An exposed tyrosine, set on a helix rich in acidic side chains, marks the site on a DUF559 domain-containing protein against which this series of antibody Fv variants is ranked. The structures and all effects on binding are a model's plausible estimates, not measurements.

Target sequence: MRNQNKQLAQYATELRRNMTDAEYALWYHLRNKNFCGIRFNRQVIIGRYIVDFCCRRLKLIIELDGIQHIEQARYDLERTKYLNNKGYKVIRFWNDEVLTKIDNVLEEIYIEIEQLSPLSLRQLPP

Starting Fv sequence: VH: QVQLVQSGAEVKKPGASVKVSCKASGYRFTAYYIHWVRQAPGQGLEWMGYIFPVLGITKYNEKFKGKATMTSDTSASTAYMELSSLRSDDTAVYYCARRLRGKSYFAYWGQGTTVTVSS VL: DIVMTQSPSTLSASVGDRVTITCKASQSIGSDLAWYQQKPGKAPKLLISDANKLQSGVPSRFSGSGSGTEFTLTISSLQPDDFATYFCQQYYGSPPTFGQGTKLEIK

Numbering runs sequentially along each chain. Binder residues carry the prefix VH or VL, and unprefixed residues belong to the target. In the starting model, VH CDR-H1 and CDR-H2 gather around the tyrosine, Y110, and CDR-H2 also reaches the loop residues F35 and C36. Arginines from VH face D103, E107, E108, E112 and E114. Each round edits the parent sequence, meaning the best design so far.

Round 1 tests VH A31R in CDR-H1, which is flagged as probably neutral for predicted affinity. The alanine rests against Y110. The arginine keeps that contact, extends to I111 and forms a salt bridge with E114, while VH T30 also settles against Y110. These extra contacts bring no evident benefit, and the edit is not kept.

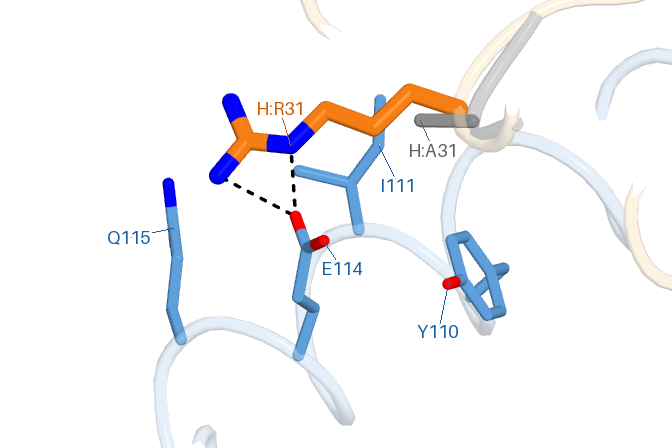
VH A31R, with the old side chain in gray, the new one in orange and target residues Y110, I111, E114 and Q115 in blue. Here and below, any dashes link polar atoms that lie close in one sampled model; the text goes by what most predictions agree on, which may be fewer bonds.

In round 2, according to the prediction, VH R99Q makes the binder far worse at holding the target. This CDR-H3 arginine forms salt bridges with D103 and E107 and a hydrogen bond with N104. The glutamine variant cannot be placed reliably, so its contacts are unknown. Loss of a positive charge beside two carboxylates is the likely cause, and the arginine stays.

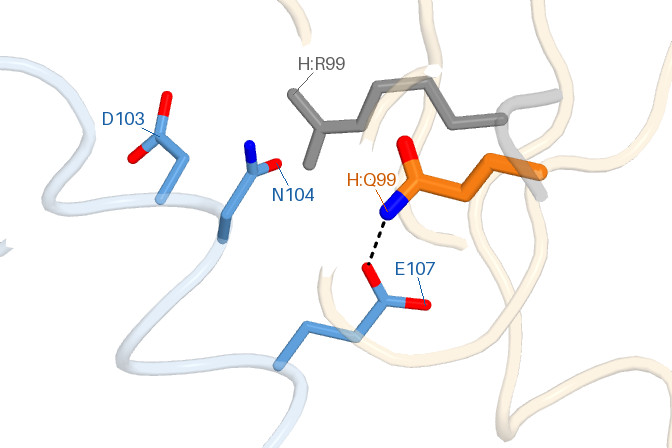
VH R99Q beside target residues D103, N104 and E107.

With VH L55R in round 3, binding is expected to fall sharply relative to the parent sequence. The CDR-H2 leucine lies against F35 and C36, whereas the variant yields no dependable complex. A charged group presumably suits this nonpolar patch poorly, and the edit is dropped.

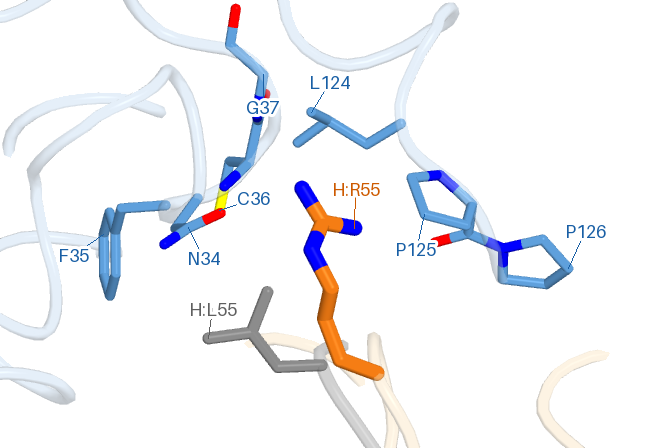
VH L55R, laid onto the parent's pose, near target residues N34, F35, C36 and L124 to P126.

The VH R101L mutant of round 4 is predicted to bind much less avidly than the parent sequence. In CDR-H3, the arginine pairs with E108 and E112 and lies along I111. Leucine could in principle preserve the nonpolar contact but not the salt bridges, which may explain why the model finds no convincing binding mode. The parent sequence is unchanged.

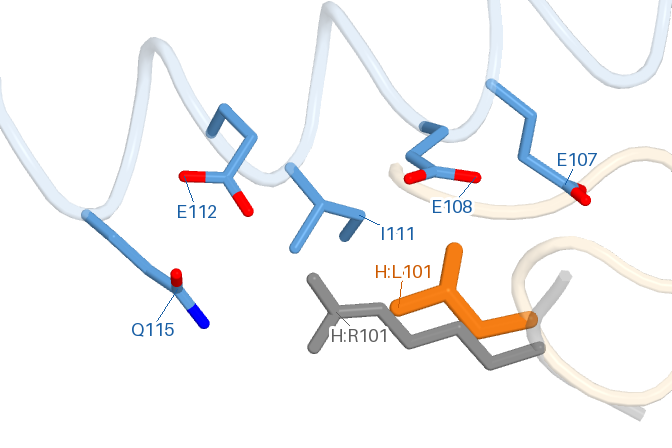
VH R101L with target residues E107, E108, I111 and E112.

Round 5 flags VH R28H as making little difference to computed affinity. The CDR-H1 arginine both touches E114 and forms a salt bridge with it. Histidine keeps only the packing, and VH F52 gains a contact with E107. Together with round 1, this suggests that charge pairing at E114 is worth little. The edit is not carried forward.

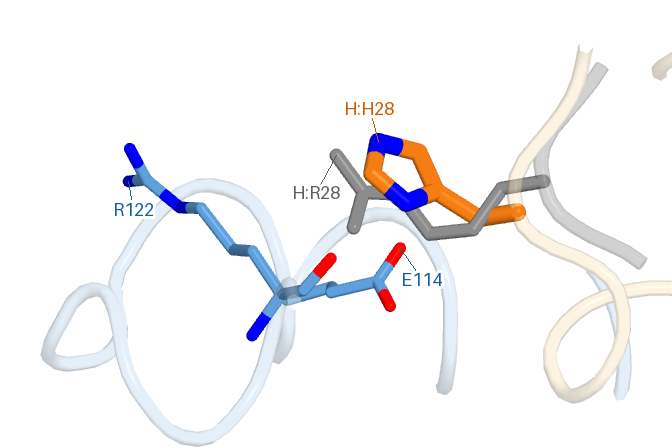
VH R28H near target residues E114 and R122.

The prediction for round 6 is that VH V54Q leaves the binder much less able to hold the target. The valine, in CDR-H2, sits against Y110, and no trustworthy arrangement emerges with glutamine. A longer, polar side chain is probably a poor substitute for a compact hydrophobic one beside the ring, and valine is retained.

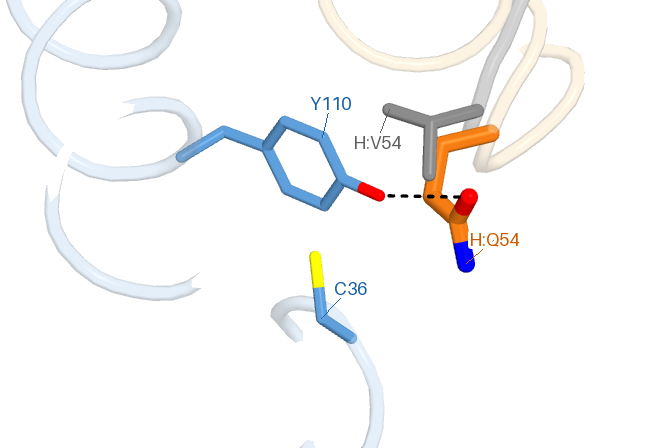
VH V54Q with target residues C36 and Y110.

Once VH R99H is introduced in round 7, binding is expected to decrease steeply. The model gives no firm placement to compare with the arginine's bonds to D103, N104 and E107. Histidine is shorter and mostly uncharged at neutral pH, so the result agrees with round 2 in pointing to a need for a cation. The edit is discarded.

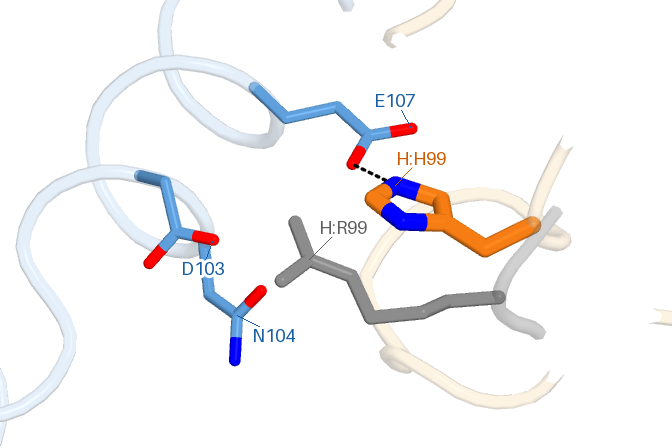
VH R99H facing target residues D103, N104 and E107.

In round 8, the VH R101Y mutant should, by the model, bind far less avidly than the parent sequence. Tyrosine offers a broad surface and a hydroxyl, but no charge to pair with E108 and E112, and its contacts cannot be assigned with confidence. Since aliphatic and aromatic replacements both fare badly, the arginine's charge appears to matter beyond its contact with I111. It remains in place.

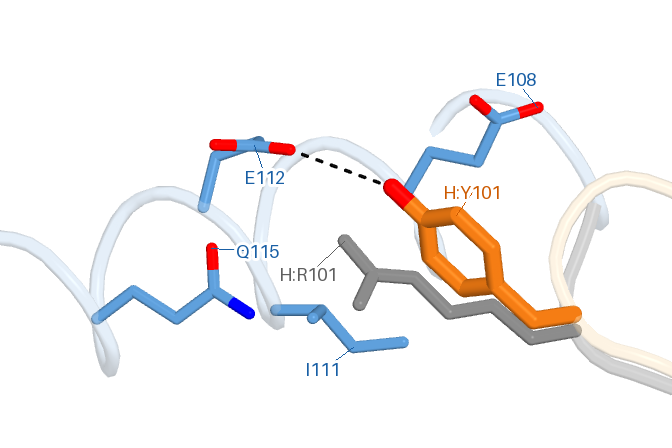
VH R101Y among target residues E108, I111, E112 and Q115.

Round 9 tests VH V54K, which is flagged for a large predicted loss of affinity. As with glutamine, the valine's contact with Y110 gives way to an unresolved complex. Nearby acidic residues apparently do not make a positive charge useful here, although the two variants cannot separate the cost of length from that of polarity. Valine stays.

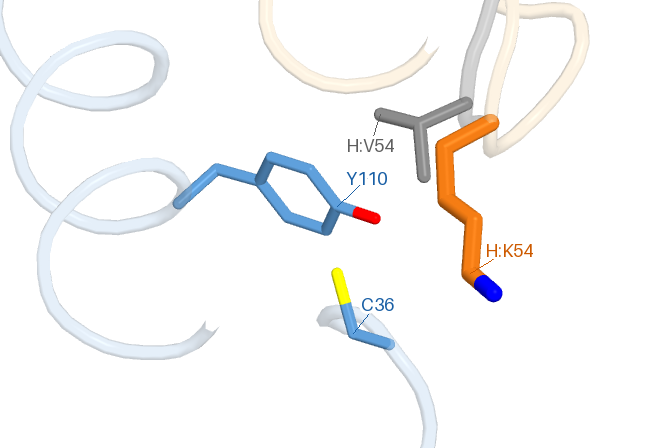
VH V54K next to target residues C36 and Y110.

According to the prediction in round 10, VL Y92L makes the binder neither appreciably better nor worse at holding the target. The CDR-L3 tyrosine only grazes T100 and K101, and the leucine makes no consistent contact. This side chain seems peripheral, and the parent sequence stands.

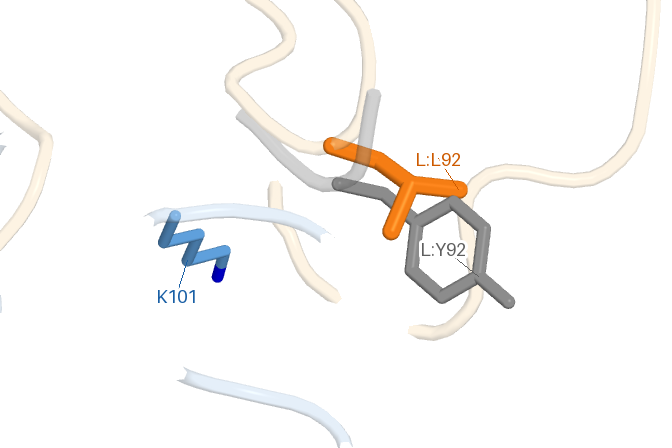
VL Y92L near target residue K101.

With VH T30I in round 11, binding is expected to increase relative to the parent sequence. The CDR-H1 threonine forms a hydrogen bond with Y110, which isoleucine exchanges for packing against the same residue. VH F52 also gains a contact with E107. Nonpolar cover for the tyrosine may be worth more than a hydrogen bond for which water competes. The edit enters the parent sequence.

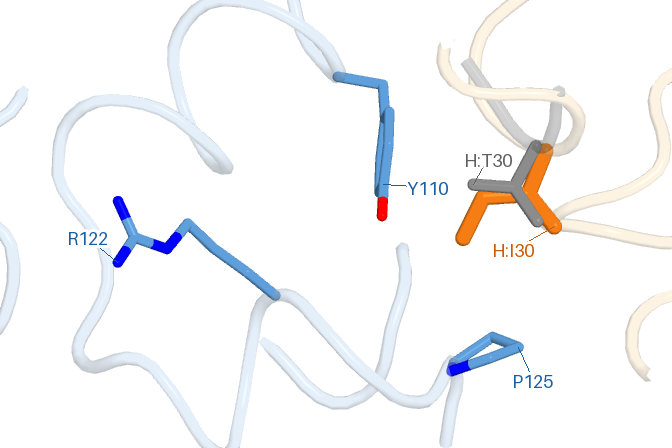
VH T30I with target residues Y110, R122 and P125.

The VH R99K mutant of round 12 is predicted to bind more avidly than this updated parent sequence. Lysine keeps the salt bridge with D103 and the hydrogen bond with N104 but gives up the bridge to E107. Elsewhere, VH H35 gains a hydrogen bond to D103, and VH I30 meets P125 and forms a backbone hydrogen bond with P126. Unlike glutamine and histidine, lysine preserves a full positive charge, and its smaller head group may let neighboring residues fit more closely. The edit is carried forward alongside VH T30I.

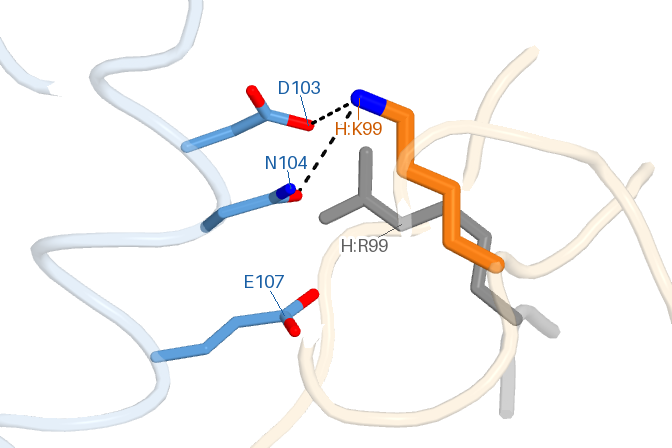
VH R99K beside target residues D103, N104 and E107.

Round 13 flags VH Y33F for a possible gain in modelled affinity. Phenylalanine retains this CDR-H1 position's packing against D103 and E107 and its backbone hydrogen bond to E107, and it adds a contact with L106. Removing the hydroxyl plausibly lets the ring sit better against that nonpolar side chain. The edit joins the parent sequence.

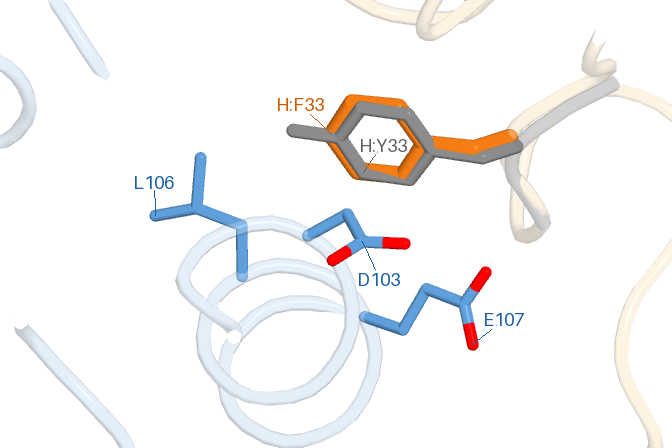
VH Y33F against target residues D103, L106 and E107.

In round 14, the prediction is that VH L55W makes the binder worse at holding the target. Tryptophan keeps the leucine's contacts with F35 and C36, and it also touches N34 and forms a hydrogen bond with its backbone. The contacts do not explain the loss, though the bulky ring may be harder to accommodate. Leucine is kept.

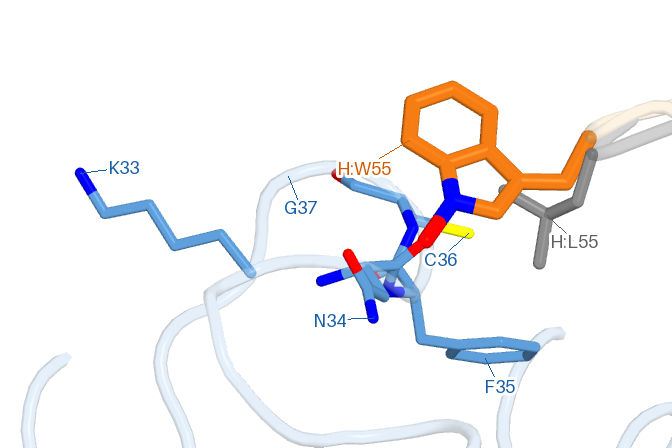
VH L55W along target residues K33, N34, F35, C36 and G37.

The best design overall combines VH T30I, VH Y33F and VH R99K. It ranks far above the starting Fv in predicted binding, and its interface is modelled with confidence.

Final Fv sequence: VH: QVQLVQSGAEVKKPGASVKVSCKASGYRFIAYFIHWVRQAPGQGLEWMGYIFPVLGITKYNEKFKGKATMTSDTSASTAYMELSSLRSDDTAVYYCARKLRGKSYFAYWGQGTTVTVSS VL: DIVMTQSPSTLSASVGDRVTITCKASQSIGSDLAWYQQKPGKAPKLLISDANKLQSGVPSRFSGSGSGTEFTLTISSLQPDDFATYFCQQYYGSPPTFGQGTKLEIK

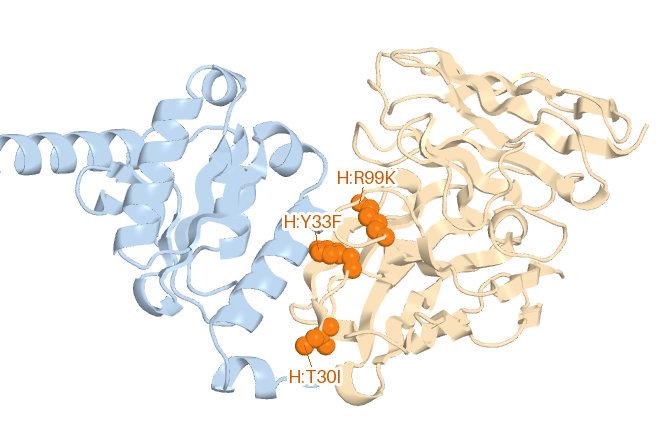
The whole final complex, with the target in pale blue, the binder in pale orange and the side chains that differ from the start as orange spheres.

The predictions favor an interface carried mainly by VH, with positive charge in CDR-H3 facing the acidic helix. VH position 99 needs a cation for D103 and N104, with lysine preferred to arginine, and VH position 101 favors arginine against E108 and I111. The uncharged replacements tried at either position are strongly disfavored. Around these charges, the target favors nonpolar side chains: VH I30 and VH V54 against Y110, VH F33 against L106, and VH L55 against F35 and C36. Long polar or charged residues at VH position 54 are best avoided, as are arginine and tryptophan at VH position 55. Salt bridges to E114 and the side chain at VL position 92 appear to matter little, and additional contacts alone do not ensure better predicted binding.